The target is a PepSY domain-containing protein from a Candidatus Woesearchaeota archaeon: MQEKEDSTDAFDCYDRITKSPEFAGKKDKIDYLAHFFVMLDSKFQKLSNWQIGFYNKKEDLVIVFELTQDSSIKMTESKPLKLKEQHIVEELSLNEVKINFETALENLKKIMNEKYPGNFPMKTMVLLQEKEKIPIWNLTVVTNTYNTLNVKLDAKTGKVIDHSLSSLLSWGTK

The starting binder is a three-helix miniprotein of 72 residues: MDDDDDEDEKIIKELIKLLLKLLDYAAKGNPDEAKKAVEEMIELLKKMGNPEAAEIFKEIIEQIIYVFYYYD

The two are predicted to dock like this:
């Protein structure tokens, strides 16, 4: 099984994608790097390949590339969106990212154990994105009790910017 | 509890099912199915009387839309 290549850090996936013929074929539609994304299972193991999104200003959408386990490159383009207002997709300053995925995940687990005991993950969304000119690990855990736990980490320093637990059933507590 | 709480609870259960489908579609890179799930969630959110619950789902949707499928 070749999961070791898929388990290589996100930046190796980025390097291989950006040097590929598939990426070169889309360069006219790509303005800049937008994000990295991976989905994790209940044991924080990858359910997906790294998905690396590039912003298309002309179409106002994100084009996503994945490096698959057989070393091929999968590209997905979203259909054009009917947007009334334009949301700003910031360029991710990859060279400013100093905290890797494993460290970000360790910090998430620490916060869960210390601040939110009794919350058992079902799926975890891991997003590396630029927000207000700061690269951020944005981690969202959906629990089996219908809670969402969000943790935001400064990807340059590892500093916890914010964490919160929200209950999808909290309306009944009023 | 009153009947409004029961209706919102049914809506929340449907939103949770759609959220889990959306996460699965995002993991698999299925943007058309993810878009359908978002559209259904938006329609359900319009029916909710609880703005705090609607805001929670909106935040989750925005993270996914911002990255993959939609702009707000």
């Amino acid at each position: 099984m070749q999961e070791k290549e898929d388990s290589t850090d996100a930046f190796d996936c980025y390097d291989r994608i950006t040097k590929s013929p598939e990426f070169a074929g889309k360069k006219d539609k790509i303005d800049y790097l937008a994000h990295f994304f991976v989905m994790l299972d209940s044991k924080f193991q990858k359910l997906s390949n790294w998905q690396i999104g590039f912003y298309n200003k002309k179409e106002d959408l994100v084009i996503v590339f994945e490096l698959t386990q057989d070393s091929s490159i999968k590209m997905t383009e979203s259909k054009p969106l009917k947007l009334k207002e334009q949301h700003i997709v910031e360029e991710l300053s990859l060279n400013e990212v100093k905290i890797n995925f494993e460290t970000a995940l360790e910090n998430l687990k620490k916060i869960m154990n210390e601040k939110y005991p009794g919350n058992f993950p079902m799926k975890t969304m891991v997003l590396l994105q630029e927000k207000e000119k700061i690269p951020i690990w944005n981690l969202t855990v959906v629990t089996n009790t219908y809670n969402t736990l969000n943790v935001k980490l400064d990807a340059k320093t590892g500093k916890v910017i914010d964490h919160s637990l929200s209950s999808l059933l909290s309306w009944g507590t009023k | 509890m009153d009947d409004d709480d029961d209706e919102d609870e049914k809506i929340i259960k449907e939103l949770i099912k759609l959220l889990l489908k959306l996460l699965d579609y995002a993991a698999k890179g299925n943007p058309d199915e993810a878009k359908k799930a978002v559209e259904e969630m938006i329609e359900l959110l319009k029916k909710m009387g609880n703005p705090e619950a609607a805001e929670i789902f909106k935040e989750i949707i925005e993270q996914i839309i911002y990255v993959f499928y939609y702009y707000d």

The site spans target strands bearing hydrophobic F37, M39, M125, L127 and V142, plus loops around L81 and L168 to W171. The binder meets it mainly with helices 1 and 3 and its C-terminal tail. All structures and outcomes here are computed predictions, not measurements. Each variant mutates the best design so far, and only improvements are carried forward.

## E9K/Y66Q

What happens when helix 1 reverses a charge and helix 3 loses a ring? With E9K/Y66Q the modelled interface improves, and both mutations stay. Binder Y66 lay against target H87 and Q129, whereas Q66 hydrogen-bonds to target N138. Binder K9 has no steady partner, so the new bond is a plausible cause, though unproven.

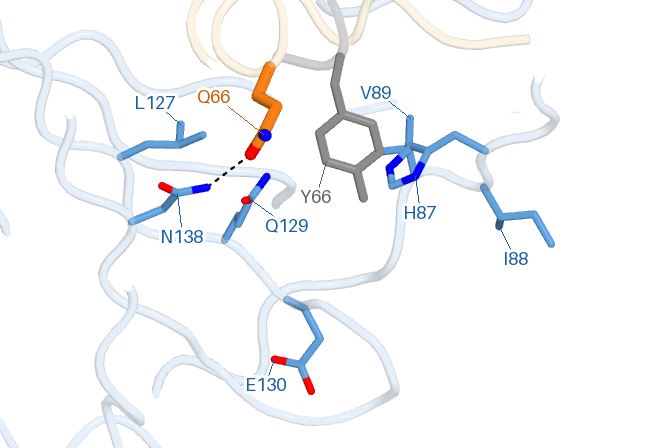
Y66Q, with the old side chain gray and the new one orange, near target H87, Q129 and N138 in blue. In every panel, a dashed line is a polar contact in that particular model; some don't hold up in repeat predictions, and the text doesn't count them.

## A53L/Y70M

Does leucine in helix 3, with methionine in the tail, make a difference? A53L/Y70M leaves the prediction about level. Leucine meets target W171 as alanine did. Methionine keeps target L81 but gives up the tyrosine's contacts with K82 and L83, perhaps offset by binder I42 settling against L83.

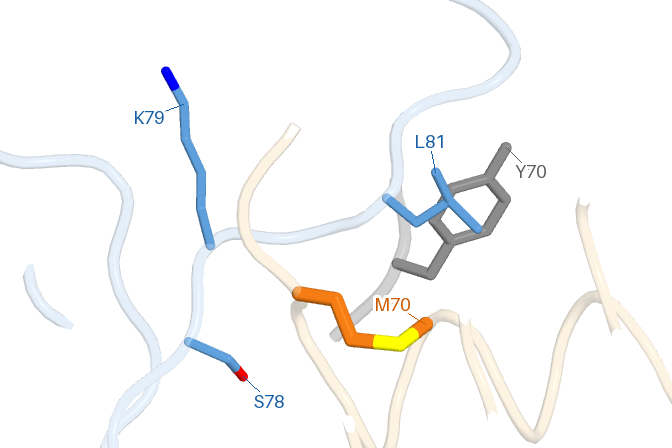
Y70M beside target S78, K79 and L81, with the old binder laid onto the new pose.

## L20Y/A26G

How does helix 1 take one larger and one smaller residue? L20Y/A26G comes out far behind in the prediction. Tyrosine touches target M122 and Y146 just as leucine did. Glycine retains the backbone bond to target Q51 but lacks the methyl group that rested on F37. That loss and glycine's flexibility may be responsible, though tyrosine could contribute.

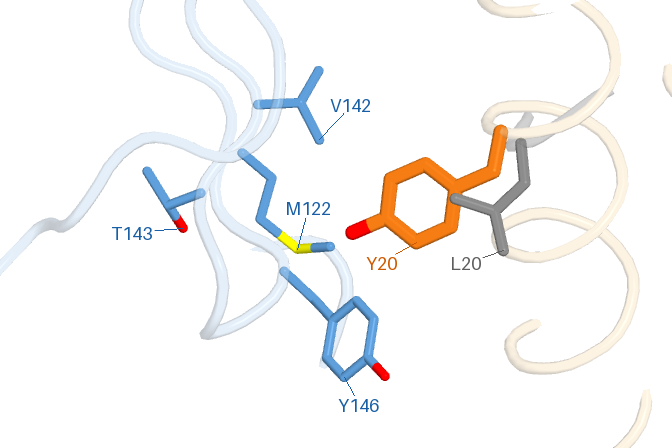
L20Y among target M122, V142, T143 and Y146.

## A26S/I42P

What about serine in helix 1 and proline in helix 2? Under A26S/I42P the modelled interface deteriorates sharply, and the binder cannot be placed reliably. With no contacts to read, chemistry offers only guesses: proline may break helix 2, and a hydroxyl may suit target F37 less than alanine's bare methyl.

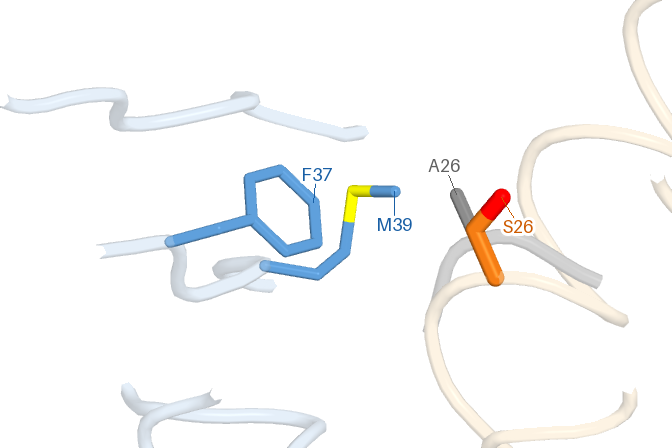
A26S near target F37 and M39, with the variant laid onto the earlier design's pose.

## F57L/I60L/Y70Q

Where do two leucines in helix 3 and a glutamine in the tail lead? F57L/I60L/Y70Q falls behind in the prediction. Both leucines still reach target L168. Glutamine trades the target's L81 to L83 loop for hydrogen bonds with A34 and H35, while binder N50 leaves target W171. Reduced hydrophobic burial may outweigh the new bonds.

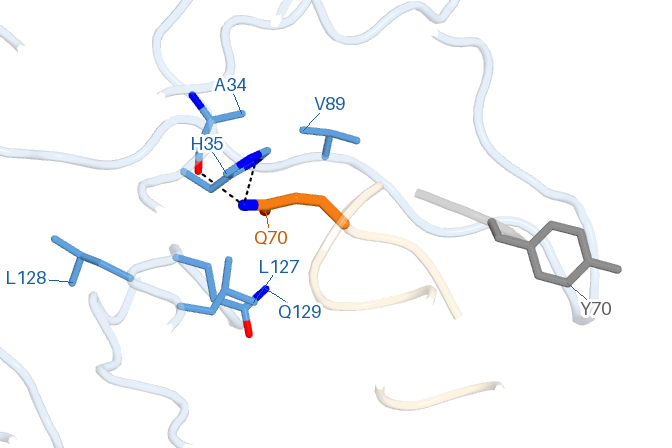
Y70Q near target A34, H35 and Q129, with the old binder superimposed on the new pose.

## D32E/E62W/Y71L

Do three positions that only graze the target matter? D32E/E62W/Y71L barely moves the prediction. Binder E32 and W62 find no lasting partner, and L71 exchanges the tyrosine's scattered light contacts for one with target L83. Even a large ring seems to add little without a surface to cover.

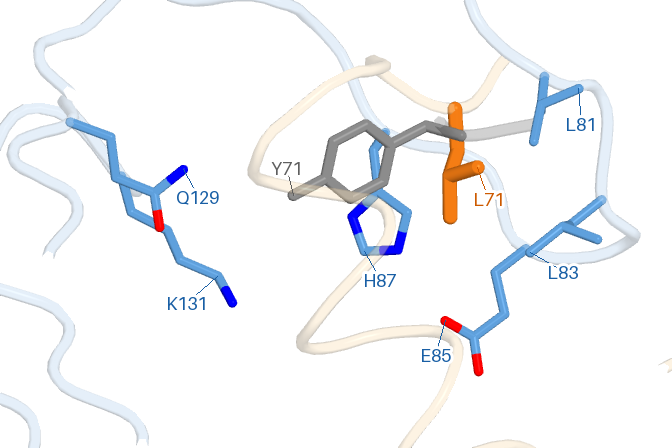
Y71L with target L81, L83, H87 and Q129.

## I60N/Y71H

What follows from asparagine in helix 3 and histidine in the tail? The modelled interface deteriorates with I60N/Y71H. Binder I60 sat against target T148 and L168, while asparagine bonds to S166 instead. Binder H71 only brushes target T76 to S78. The pose shifts, parting binder A26 from target F37, possibly because a hydrophobic support is gone.

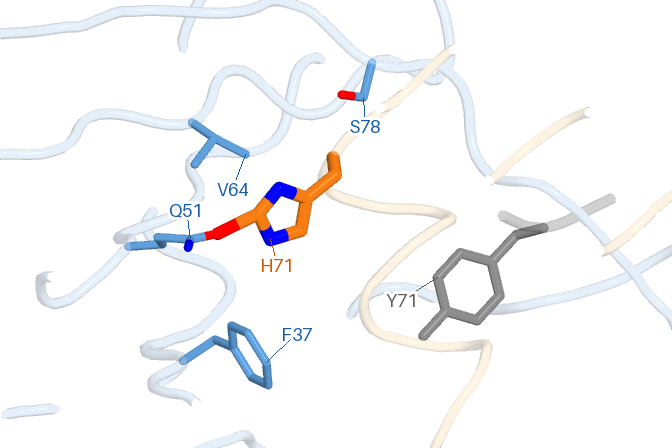
Y71H with target F37, Q51, V64 and S78, the old binder overlaid on the new pose.

## F57W/D72I

How do a larger ring and a hydrophobic last residue fare? F57W/D72I comes out far ahead in the prediction and is kept. Tryptophan preserves the contact with target L168 and adds a hydrogen bond to its backbone, which phenylalanine's ring cannot donate. Isoleucine lies against target L83 while retaining a backbone bond to K84. Binder K9, I12 and L19 also gain contacts along target L168 to W171. Either mutation, or both, could account for the gain.

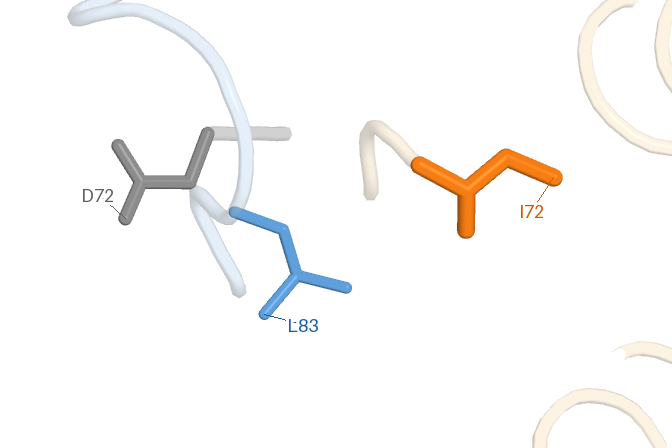
D72I beside target L83, with the old binder laid onto the new pose.

## E62R/I64F/Y71T

What if helix 3 gains an arginine and a ring while the tail loses a ring? The modelled interface improves with E62R/I64F/Y71T, making this the best design so far. Binder I64 reached target M125 alone, but phenylalanine also covers T140, V142 and T148, apparently filling the strand surface better. Binder T71 stays against target H87 and pairs its backbone with those of L81 and L83. Binder R62 has no steady contact. The individual contributions cannot be separated.

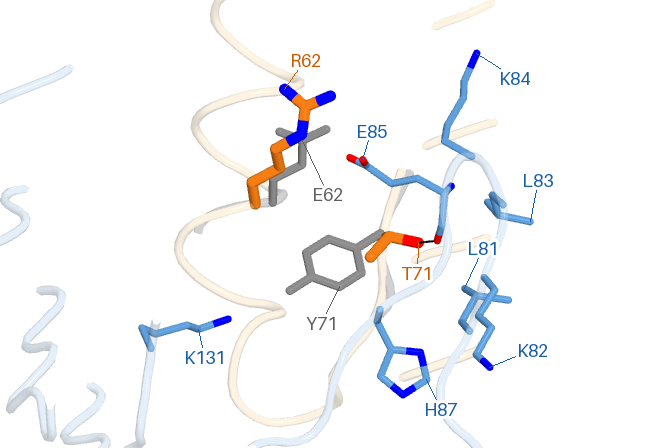
Y71T and E62R with target L81 to E85, H87 and K131.

## G29L/F68Y

Does it matter if a loop glycine gains a side chain and a ring gains a hydroxyl? G29L/F68Y is roughly a tie in the prediction. Leucine rests on target Q51, V64, E66 and T76, where glycine made only glancing contact, and tyrosine skims P80 and L81. More contact does not guarantee a predicted gain.

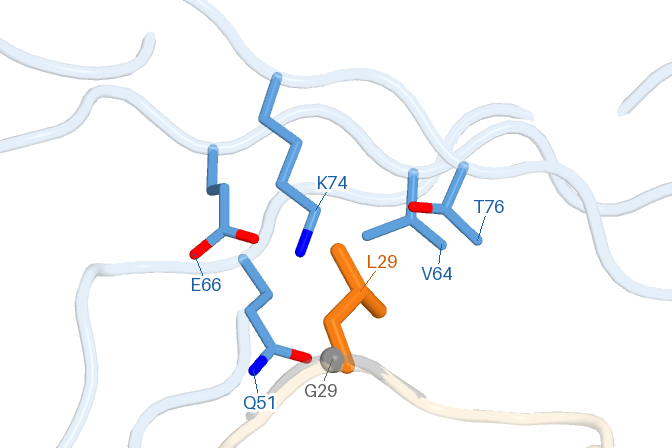
G29L among target Q51, V64, E66, K74 and T76.

## V67P/Y69H

What does proline do late in helix 3, with histidine just beyond? The modelled interface holds about steady under V67P/Y69H. Proline keeps valine's target partners F37 and L127 and swaps H35 for M125, probably tolerated because the helix is ending. Histidine preserves the tyrosine's hydrogen bond to target H35 and much of its packing, though it loses Q129.

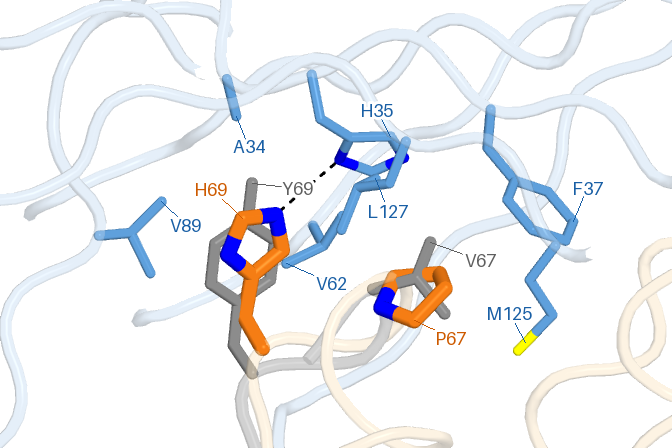
Y69H and V67P with target H35, F37, V62, V89, M125 and L127.

## D2Q/I16D

Suppose an aspartate leaves the N-terminus and another appears in helix 1: what then? D2Q/I16D lands far behind in the prediction. Binder I16 touched target Y146 and L168, but aspartate keeps only Y146, and binder L19 loses L168 too. Since binder position 2 hardly meets the target, a charge in this hydrophobic patch is the likelier cause.

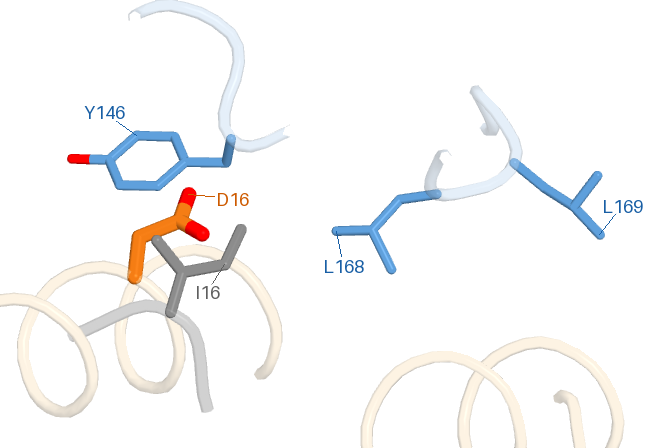
I16D beside target Y146, L168 and L169.

## L23I/V67P

How does that proline combine with a differently branched residue in helix 1? L23I/V67P finishes about even in the prediction. Isoleucine holds target M39 and K123 but lets go of M125 and V142. Proline again picks up M125, which may compensate.

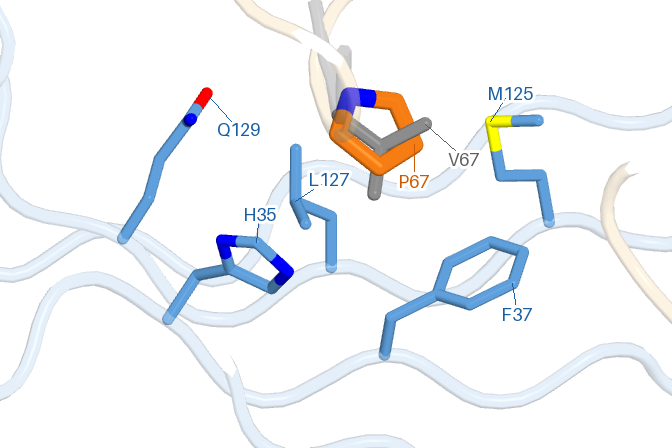
V67P among target H35, F37, M125, L127 and Q129.

## L23Y/A26E/P31S

What comes of two larger residues in helix 1 and a serine in helix 2? The modelled interface deteriorates greatly with L23Y/A26E/P31S. Tyrosine loses target M125, glutamate loses alanine's close fit on F37 and backbone bond to Q51, and serine loses S78. The pose shifts, and a new salt bridge from binder D24 to target K123 does not rescue it. A long, charged residue may not fit beside F37, though all three mutations are suspects.

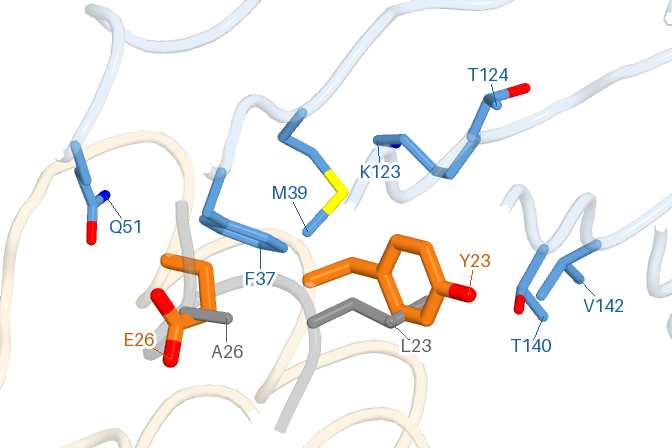
L23Y and A26E with target F37, M39, Q51, K123 and V142.

## L20F/A53L/Y69H

Does a ring in helix 1 change anything alongside two familiar mutations? For L20F/A53L/Y69H the prediction is essentially unchanged. Phenylalanine reaches target M122 and V142, where leucine had no steady hold, but binder L23 loses V142, so the effects may cancel. Binder L53 still meets target W171, and binder H69 still bonds to target H35.

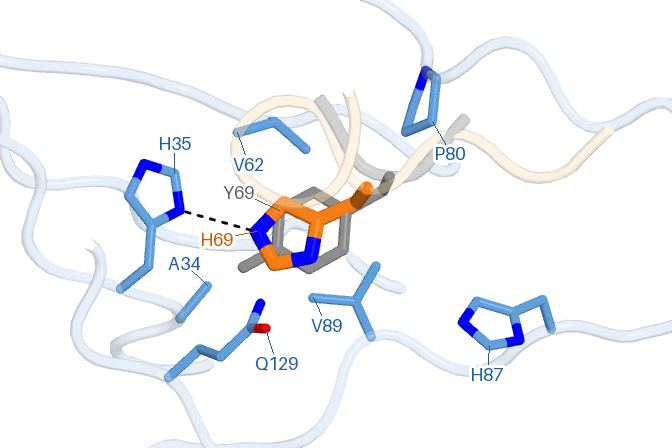
Y69H among target H35, V62, P80, V89 and Q129.

## E39Q/Q63N/Y70F

What do three conservative swaps add up to? E39Q/Q63N/Y70F leaves the modelled interface much as it was. Binder Q39 leans on target L81, and binder N63 trades a hydrogen bond with target T148 for contact with N150. Phenylalanine covers target P80 and L81 as tyrosine did, suggesting the hydroxyl is dispensable.

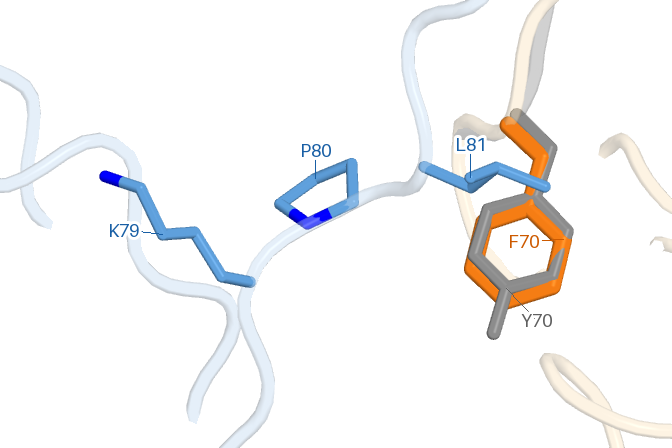
Y70F beside target K79, P80 and L81.

## A53L/F68A

What if helix 3 gains bulk near its start and sheds it at its end? A53L/F68A comes out far behind in the prediction. Leucine keeps target W171, but the pose shifts and hydrogen bonds to target T148 and Q129 disappear. Because A53L was tolerated in other variants, suspicion falls on F68A. That ring only grazed target P80, so its direct contacts do not explain the drop; it may brace the binder itself.

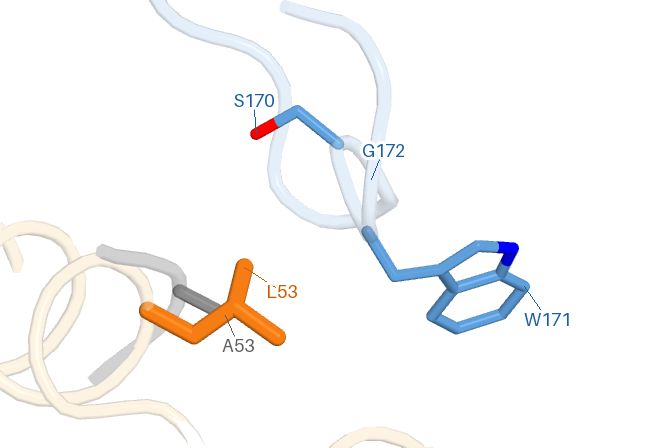
A53L beside target S170, W171 and G172.

## What the target wants

The best design overall carries E9K/F57W/E62R/I64F/Y66Q/Y71T/D72I and comes out far ahead of the start in the prediction: MDDDDDEDKKIIKELIKLLLKLLDYAAKGNPDEAKKAVEEMIELLKKMGNPEAAEIWKEIIRQFIQVFYYTI

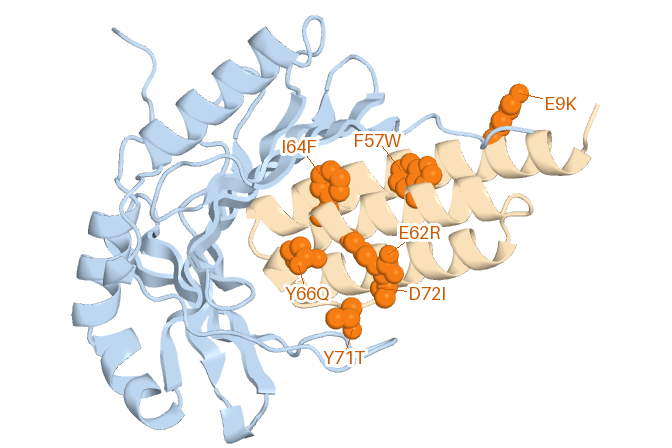
The whole final complex, target pale blue and binder pale orange, with side chains that differ from the start as orange spheres.

The predictions favor a hydrophobic face over the target's strands: binder L23 on M39 and M125, a small A26 on F37, an aromatic F64 across M125 and V142, and valine or proline at 67 on L127. Around target L168 they favor nonpolar binder I16, L19 and I60, with W57 supplying both a ring and a hydrogen bond. Binder I12 and A53 cover target W171.

Polar binder Q63 and Q66 bond to target T148 and K131. In the tail, the favored arrangement has rings at 69 and 70 by target H35 and P80, and binder T71 pairing with the backbone of target L81 and L83.

Although the mutations were tried in groups, the predictions argue against polar residues at binder 16 and 60, replacing A26, proline within helix 2, and removing the ring at 68.